# Design review: an antibody Fv against thiamine phosphate synthase

Target, thiamine phosphate synthase from Alcaligenaceae: PAAWWREADGVHLRAADAAKLTARPELPAGALVGVSAHDNAQIIHARDLNADFAVLGPVLETPSHPGAPTLGWEGFVQGIHDAGIPVFALGGQSTQTVSQALRHGAHGIAGIRGVL

Starting Fv, numbered sequentially along each chain: VH: DVQLQESGPSLVKPSQTLSLTCSVTGDSITSGYWSWIRKFPGNRLEYMGYVNSSGRTFYNPSLKSRISITRDTSKNQYYLDLNSVTTEDTATYYCANGFGDYWGQGTLVTVSA VL: DIVLTQSPATLSVTPGNSVSLSCRASQSISESLHWYQQKSHESPRLLIKYASTLESGIPSRFRGRGRGTRFRLSINSVETEDFGMYFCQQSLQLPYTFGGGTKLEIK

Predicted starting complex, target first:
């Protein structure tokens, strides 16, 4: 894949947990902050927390949530408007979707437990 | 507690620039993003734009580049300038935190000759 | 821009009865829909974030639900303090947009 995301020292905040914060959490030097997001407002909030990256989804349908609403690639493009930080595409992603993700402005793709 | 207060003129003549100030207390404007929203007669709300924690802005394309949002972090204030106003810009103008978490009182601005 | 259509425009109710307000989006917005109350001479107050999450300090008689394009705000046993305007807003994409509002008034 064009973007490797293997493992990082730091914290990954769910959207609801990030919403409770007004500033980047205090962490040891070098630690990363990732934020899960589902819409543009949450992406903008992640930027304002000075997160190192965000994960935006679900972009495509997944077997674990059949029939759930998804952003689609057009929704992903709209959701990363003015993001200002790297955003990974989440939901239905695989090595087959990486090129599509990159064309739509993603920094890479992610799975539930990290970048694929 | 975050508090937002709008200030500025209540009457502006057509073709002039509408300029408003939002004074923020209880939080720093370098934390989060800070918005202008207006409500027209007839209860139609319009999201105008924001300035974020790093000073970057978004402007609603409907305002056709007439809008400018700036800030002064030393005063903990941010500002709205709307150029070339017409009577259709008559509205109550609100400053707000985020997409609408907290709102100021609002200030009615009438555009009239 | 995503259009939000609220119905009805006006809803008349006797205190003690329950009501339900509708907001429909022109395209799927997943759960990125928020509800505001605005009483006469006051600023909008955020009631519900992300379709169903009640904001701190908001009475439990308010309840939101919905996903995709169809959303509802329910008020169980309306109280006199609940009369006013109600707006929905989407945050899926910029510019964020609002519905045209529903006026809740005493019957």
């Amino acid at each position: 894949p064009a973007a490797w995301w293997r493992e990082a020292d730091g914290v990954h905040l769910r959207a609801a947990d990030a919403a409770k914060l007004t500033a980047r959490p205090e962490l040891p030097a070098g630690a990363l902050v990732g934020v899960s997001a589902h819409d543009n407002a949450q992406i903008i909030h992640a930027r304002d927390l000075n997160a190192d990256f965000a994960v935006l989804g679900p972009v495509l349908e997944t077997p674990s949530h059949p029939g759930a609403p998804t952003l689609g690639w057009e929704g992903f493009v709209q959701g990363i408007h003015d993001a200002g930080i790297p955003v990974f595409a989440l939901g239905g992603q695989s090595t087959q979707t990486v090129s599509q993700a990159l064309r739509h402005g993603a920094h890479g793709i992610a799975g539930i437990r990290g970048v694929l | 507690d975050v508090q937002l207060q709008e200030s500025g003129p209540s009457l502006v003549k057509p073709s002039q620039t509408l300029s408003l100030t939002c004074s923020v207390t209880g939080d720093s404007i370098t934390s989060g993003y800070w918005s202008w929203i207006r409500k027209f007669p007839g209860n139609r709300l319009e999201y105008m734009g924001y300035v974020n924690s790093s000073g970057r802005t978004f402007y609603n394309p409907s305002l056709k580049s007439r809008i400018s949002i700036t800030r002064d972090t030393s005063k903990n204030q941010y500002y709205l300038d709307l150029n070339s106003v017409t009577t259709e810009d008559t509205a109550t103008y609100y400053c707000a935190n985020g997409f609408g978490d907290y709102w100021g009182q609002g200030t009615l601005v009438t555009v009239s000759a | 821009d995503i259009v939000l259509t609220q119905s009805p425009a006006t809803l008349s109710v006797t205190p003690g009865n329950s009501v339900s307000l509708s907001c429909r989006a022109s395209q799927s917005i997943s759960e990125s829909l928020h509800w505001y109350q605005q009483k006469s001479h006051e600023s909008p107050r955020l009631l519900i974030k992300y379709a169903s999450t009640l904001e701190s300090g908001i009475p439990s008689r308010f309840r939101g639900r919905g996903r995709g394009t169809r959303f509802r705000l329910s008020i169980n046993s309306v109280e006199t303090e609940d009369f006013g305007m109600y707006f929905c807003q989407q945050s899926l994409q910029l510019p964020y947009t609002f519905g045209g509002g529903t006026k809740l008034e005493i019957k």

All structures and binding effects here are computed predictions, not measurements.

## Light-chain S30E

Light-chain Ser30, in CDR-L1, only grazes target Pro69 and is changed to glutamate. The predicted outcome for binding is a steep decline. The mutant has no reliable pose, and so faint an original contact does not explain the loss. The starting design remains the current lead.

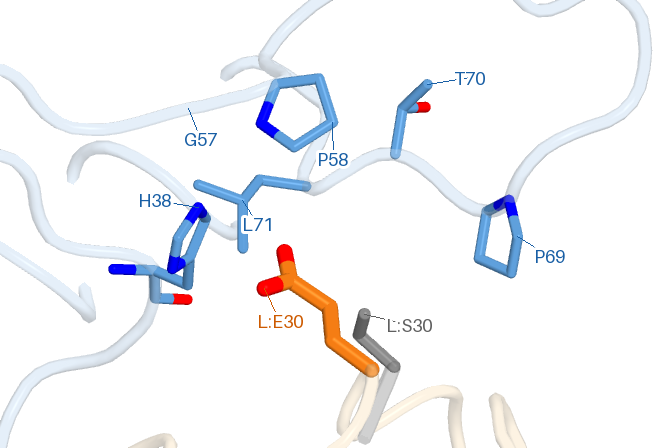
Light-chain S30E overlaid on the earlier pose, with the old side chain gray, the new one orange and target residues, including Pro69, Thr70 and Leu71, blue. These views use one predicted model apiece and draw its polar contacts as dashes; the text counts only contacts that most of the models share.

## Heavy-chain G32A

Heavy-chain Gly32, in CDR-H1, lies just within reach of target Asp48. Under G32A, predicted affinity moves downward, and glycine stays. No dependable pose emerges; the loop may lack room for a methyl group or need glycine's backbone freedom.

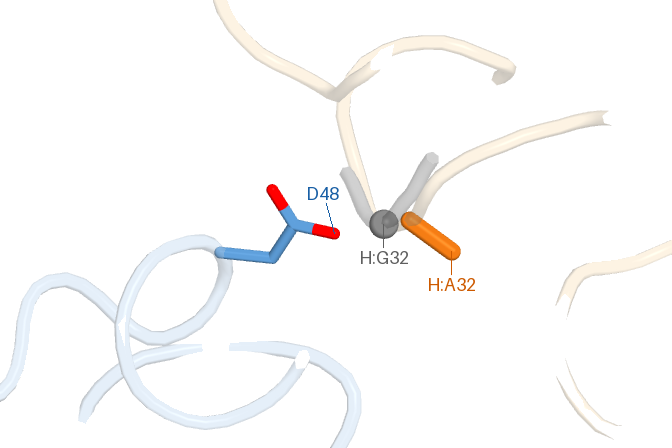
Heavy-chain G32A beside target Asp48.

## Heavy-chain G32Y

G32Y replaces the same glycine near target Asp48 with an aromatic residue. For binding, it is predicted to be strongly detrimental and is dropped. The pose is uncertain, but tyrosine faring worse than alanine suggests crowding.

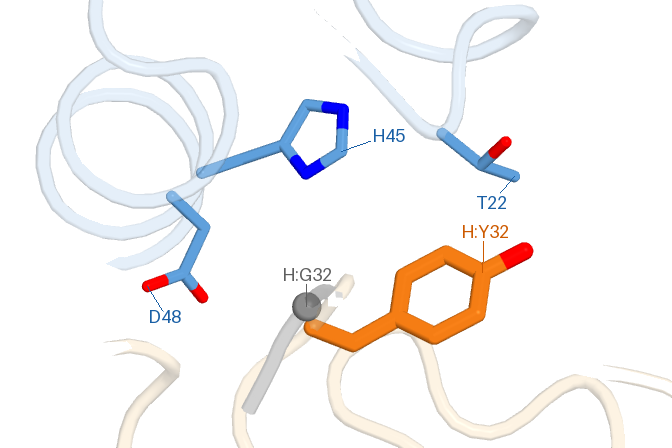
Heavy-chain G32Y with target Thr22, His45 and Asp48.

## Light-chain Q93S

Light-chain Gln93, in CDR-L3, rests against target Gln78. With Q93S, the binder is predicted to hold the target more firmly, and the mutant becomes the current lead.

Serine keeps the Gln78 contact. New hydrogen bonds join light-chain Gln27 to target Gln78 and heavy-chain Asn52 to target Asp48, while heavy-chain Tyr33 loses its backbone bond to Asp48. The shorter side chain may give Gln78 room to meet its new partner.

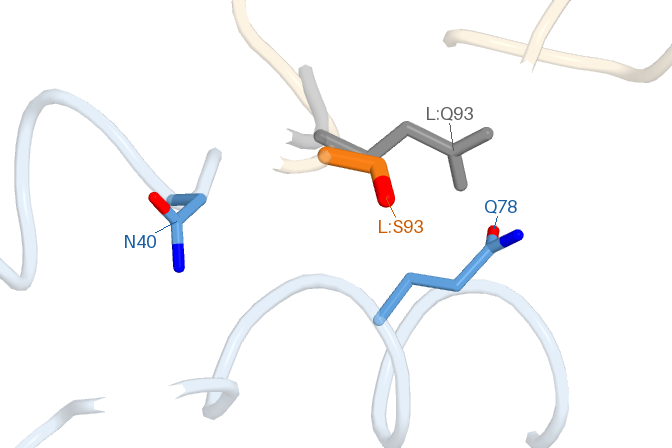
Light-chain Q93S with target Asn40 and Gln78.

## Light-chain S30N+L92F

In the current lead, light-chain Ser30 skims target Pro69, Thr70 and Leu71. Light-chain Leu92, in CDR-L3, lies against target Asp39 and shares a backbone hydrogen bond with Asn40. S30N+L92F is expected to improve binding, and both mutations are carried forward.

Asn30 remains peripheral. Phe92 keeps the backbone bond and now meets target Leu71 and Gly75, a nonpolar surface that plausibly suits a hydrophobic group better than aspartate does. Heavy-chain Tyr33 gains contact with target Asp48, and light-chain Ser91 loses a backbone bond to target Asn40. Neither mutation is tested alone, so the credit belongs to the pair.

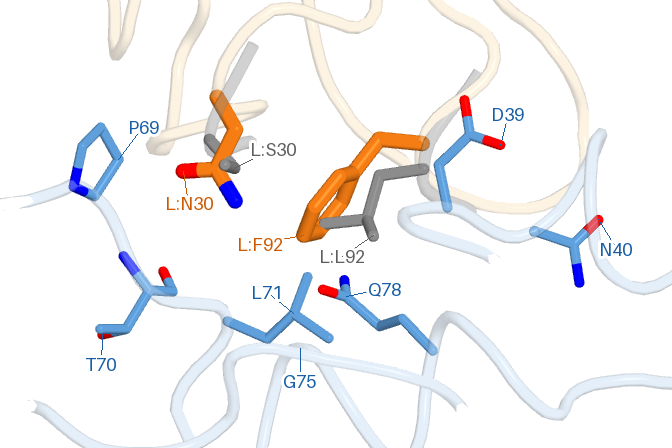
Light-chain S30N+L92F with target Asp39, Asn40, Pro69, Leu71 and Gly75.

## Heavy-chain Y50V

Heavy-chain Tyr50, in CDR-H2, presses against target Ile44 and hydrogen-bonds to Asp82. Once Y50V is made, the binder is predicted to grip far more loosely than the current lead, which stands. The mutant cannot be placed reliably. Valine has no hydroxyl for Asp82 and is probably too short to replace the ring against Ile44.

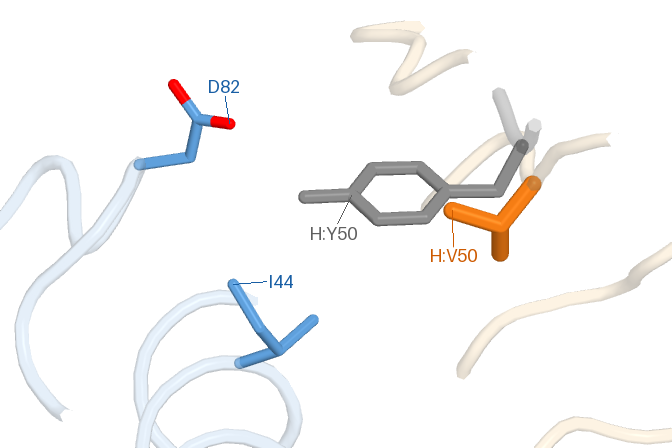
Heavy-chain Y50V with target Ile44 and Asp82.

## Light-chain Y96F

Light-chain Tyr96, in CDR-L3, contacts target Asn40 and Ala41 and hydrogen-bonds to Asn40. Y96F removes its hydroxyl. The predicted outcome is an improvement in binding, making this mutant the current lead.

Phe96 gives up the hydrogen bond, keeps both packing contacts and adds target Ile44. Three light-chain hydrogen bonds also form: Tyr50 to target Gln42, Ser93 to the backbone of target Gln78, and the Leu94 backbone to target Asn40. A plain ring probably fits better against Ala41 and Ile44, while Asn40 finds another polar partner.

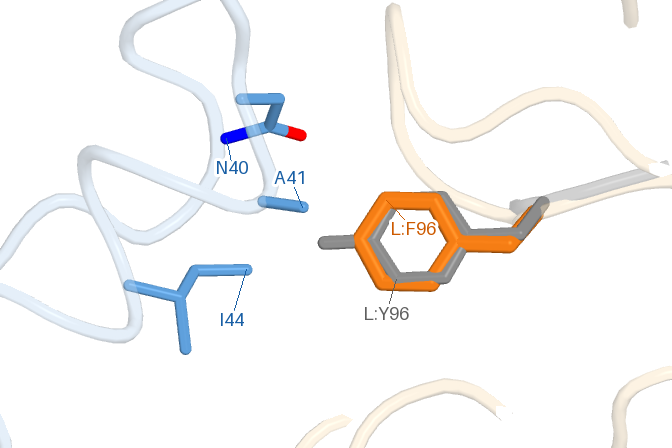
Light-chain Y96F with target Asn40, Ala41 and Ile44.

## Light-chain F96M

F96M exchanges that ring, seated against target Asn40, Ala41 and Ile44, for methionine. Its computed effect on binding is severely detrimental, so Phe96 stays. No trustworthy pose results. Methionine is also hydrophobic, which suggests that the ring's flat, rigid shape matters.

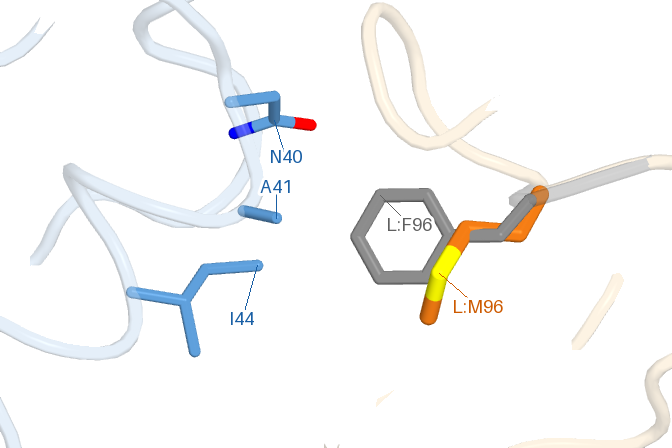
Light-chain F96M overlaid on the earlier pose, with target Asn40, Ala41 and Ile44.

## Heavy-chain R56H

Heavy-chain Arg56, in CDR-H2, forms a salt bridge with target Asp82 and sits near the positive charge of target Arg47. With R56H, the modelled binder holds the target more firmly and becomes the current lead.

His56 hydrogen-bonds to both residues and packs against them. Being mostly neutral, it probably relieves repulsion from Arg47 while still satisfying Asp82. Nearby, heavy-chain Ser31 gains a hydrogen bond to target Thr22. Target Asp48 gains backbone-mediated bonds with heavy-chain Gly32 and Ser53 but loses packing against Tyr33 and Ser53 of that chain.

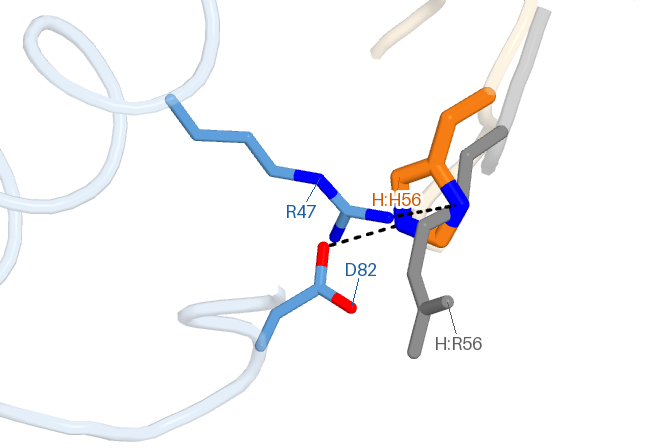
Heavy-chain R56H with target Arg47 and Asp82.

## Light-chain L94S

Light-chain Leu94, in CDR-L3, nestles among target Asn40, Ile44 and His81, and its backbone hydrogen-bonds to Asn40 and His81. L94S is expected to impair binding greatly and is not kept.

Serine bonds to Asn40 through both backbone and side chain, but loses the packing and the His81 bond. Among other shifts, heavy-chain His56 loses its bond to target Arg47. An extra polar contact apparently cannot replace leucine's nonpolar bulk.

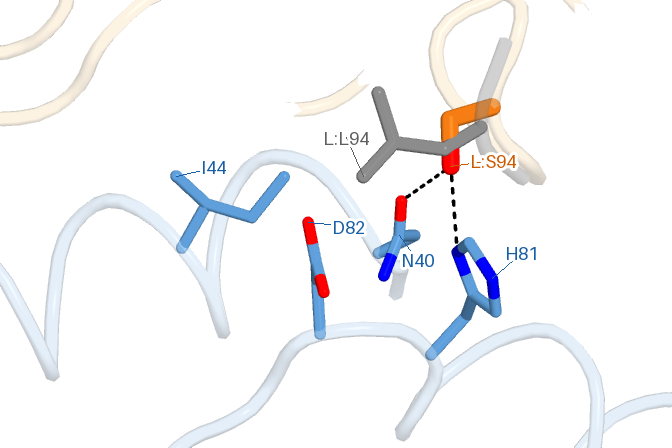
Light-chain L94S with target Asn40, Ile44, His81 and Asp82.

## Heavy-chain Y50G + light-chain Y50W

Heavy-chain Tyr50, which spans target Ile44 and Asp82, becomes glycine. Light-chain Tyr50 in CDR-L2, which contacts and hydrogen-bonds to target Asp39 and Gln42, becomes tryptophan. Once both mutations are made, the predicted grip is much looser than the current lead's, and neither is retained.

The pose is unresolved. Glycine removes a whole side chain, and tryptophan trades a hydroxyl for bulk, so either or both could be responsible.

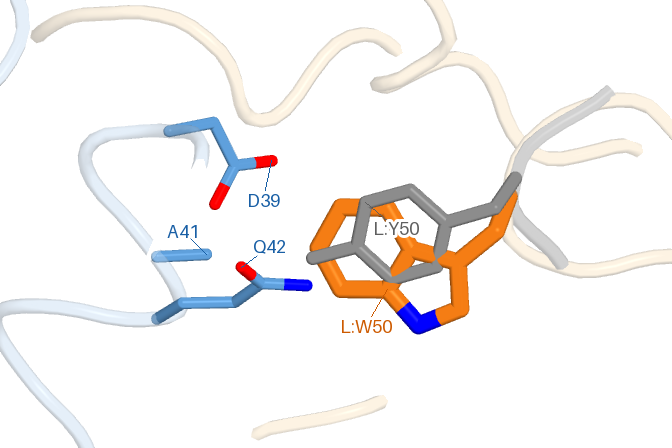
Light-chain Y50W overlaid on the earlier pose, with target Asp39, Ala41 and Gln42.

## Heavy-chain Y50D

Heavy-chain Tyr50, still touching target Ile44 and Asp82, is changed to aspartate. The outcome is a large decline in predicted binding, and tyrosine stays. There is no credible pose, but as with valine, losing the ring and hydroxyl is the likely cause. Repulsion from Asp82 may add to it.

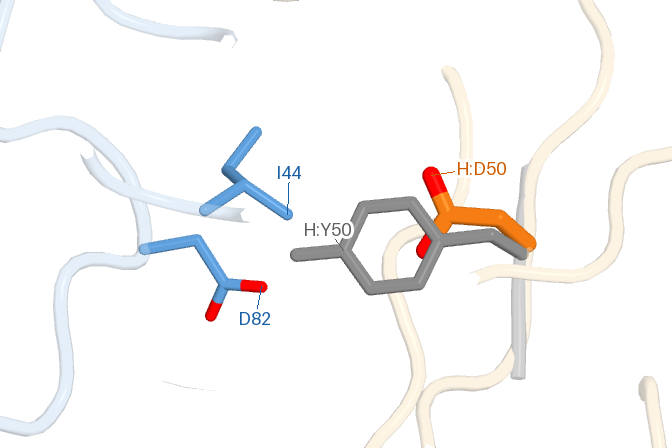
Heavy-chain Y50D overlaid on the earlier pose, with target Ile44 and Asp82.

## Light-chain Q27H

Light-chain Gln27, in CDR-L1, hydrogen-bonds to target Gln78. Under Q27H, computed affinity falls sharply, leaving the current lead unchanged. Histidine makes no lasting target contact, and heavy-chain Ser31 loses a bond to target Thr22. The ring probably cannot match the reach of glutamine's flexible amide.

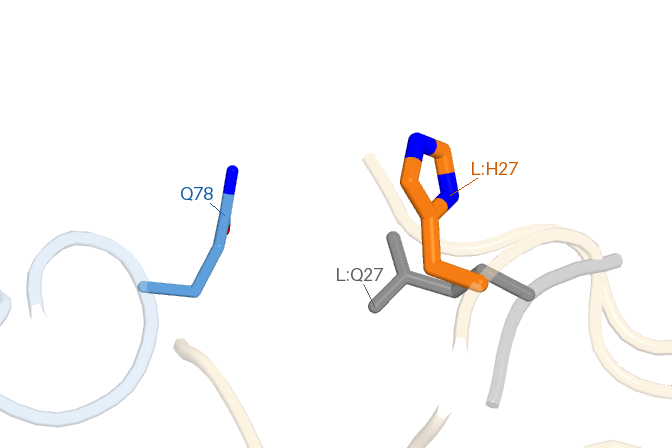
Light-chain Q27H beside target Gln78.

## Light-chain L94F

L94F places a ring where light-chain Leu94 meets target Asn40, Ile44 and His81. For binding, it is predicted to be detrimental, and leucine is retained.

Phe94 touches only His81 and loses both backbone bonds. Heavy-chain bonds to target Thr22 and Asp48 also disappear, although heavy-chain Asn52 gains one to target Asp82 and light-chain Phe96 gains contact with target Asn40. The larger side chain may push the interface out of register.

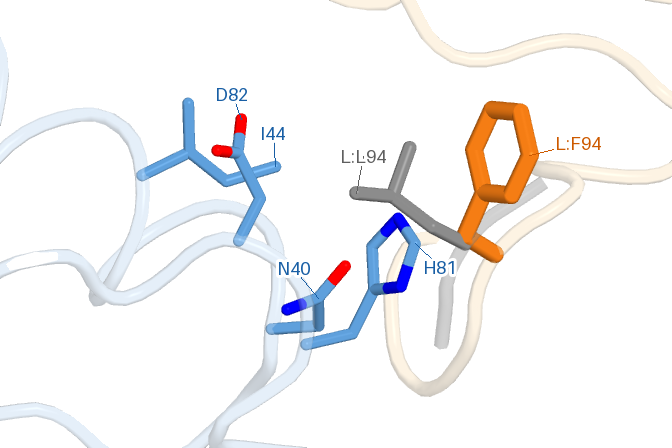
Light-chain L94F with target Asn40, Ile44, His81 and Asp82.

## Light-chain F92V

Light-chain Phe92 covers target Leu71, Gly75 and Gln78, with its backbone bonded to that of Asn40. F92V is expected to impair binding severely and is discarded. Its pose is unreliable, but short, branched valine probably cannot span the surface that the ring covers.

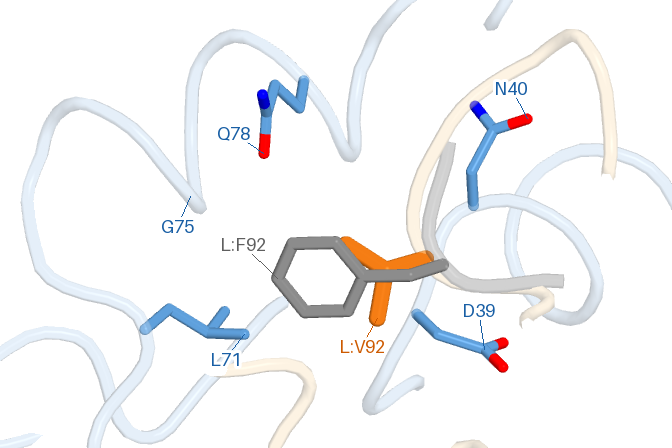
Light-chain F92V with target Asp39, Asn40, Leu71, Gly75 and Gln78.

## Heavy-chain G32D + light-chain Y50D

Heavy-chain Gly32 now makes a backbone hydrogen bond to target Asp48, and light-chain Tyr50 engages target Asp39 and Gln42. Once both become aspartate, the binder is predicted to grip far more loosely than the current lead, which is kept.

No convincing pose is found. Each mutation puts a negative charge near a target aspartate, but crowding at position 32 or loss of the tyrosine ring could also explain the result, and the effects cannot be separated.

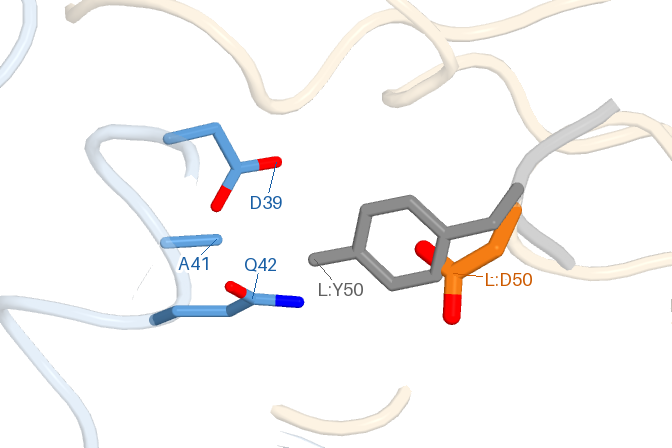
Light-chain Y50D overlaid on the earlier pose, with target Asp39, Ala41 and Gln42.

## The resulting design and what the target favors

The best design carries heavy-chain R56H and light-chain S30N+L92F+Q93S+Y96F. It has a confidently modelled interface and is predicted to bind far better than the starting Fv.

Its sequence: VH: DVQLQESGPSLVKPSQTLSLTCSVTGDSITSGYWSWIRKFPGNRLEYMGYVNSSGHTFYNPSLKSRISITRDTSKNQYYLDLNSVTTEDTATYYCANGFGDYWGQGTLVTVSA VL: DIVLTQSPATLSVTPGNSVSLSCRASQSINESLHWYQQKSHESPRLLIKYASTLESGIPSRFRGRGRGTRFRLSINSVETEDFGMYFCQQSFSLPFTFGGGTKLEIK

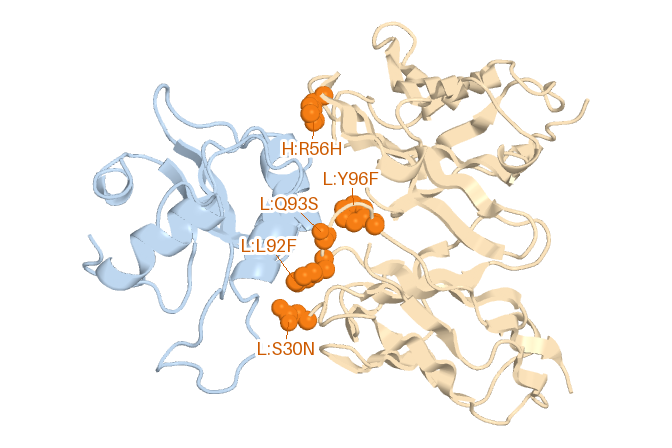
The whole final complex, with the target pale blue, the binder pale orange and the side chains that differ from the start as orange spheres.

The predictions favor closely fitted nonpolar side chains in light-chain CDR-L3: phenylalanine at 92 over target Leu71 and Gly75, leucine at 94 between target Ile44 and His81, and phenylalanine at 96 against target Ala41 and Ile44. The loop's backbone supplies the hydrogen bonds to target Asn40.

Around that core, they favor largely uncharged hydrogen-bonding partners. Heavy-chain Tyr50 suits target Ile44 and Asp82, and heavy-chain His56 bridges target Arg47 and Asp82. Light-chain Gln27 and a small Ser93 suit target Gln78. Light-chain Tyr50 looks worth keeping against target Asp39 and Gln42, though it is changed only in double mutants.

They disfavor adding a side chain at heavy-chain 32, placing glutamate at light-chain 30 or histidine at light-chain 27, and making light-chain 94 either small and polar or aromatic. Every mutant that removes the ring at heavy-chain 50, light-chain 92 or light-chain 96 is predicted to bind much more weakly.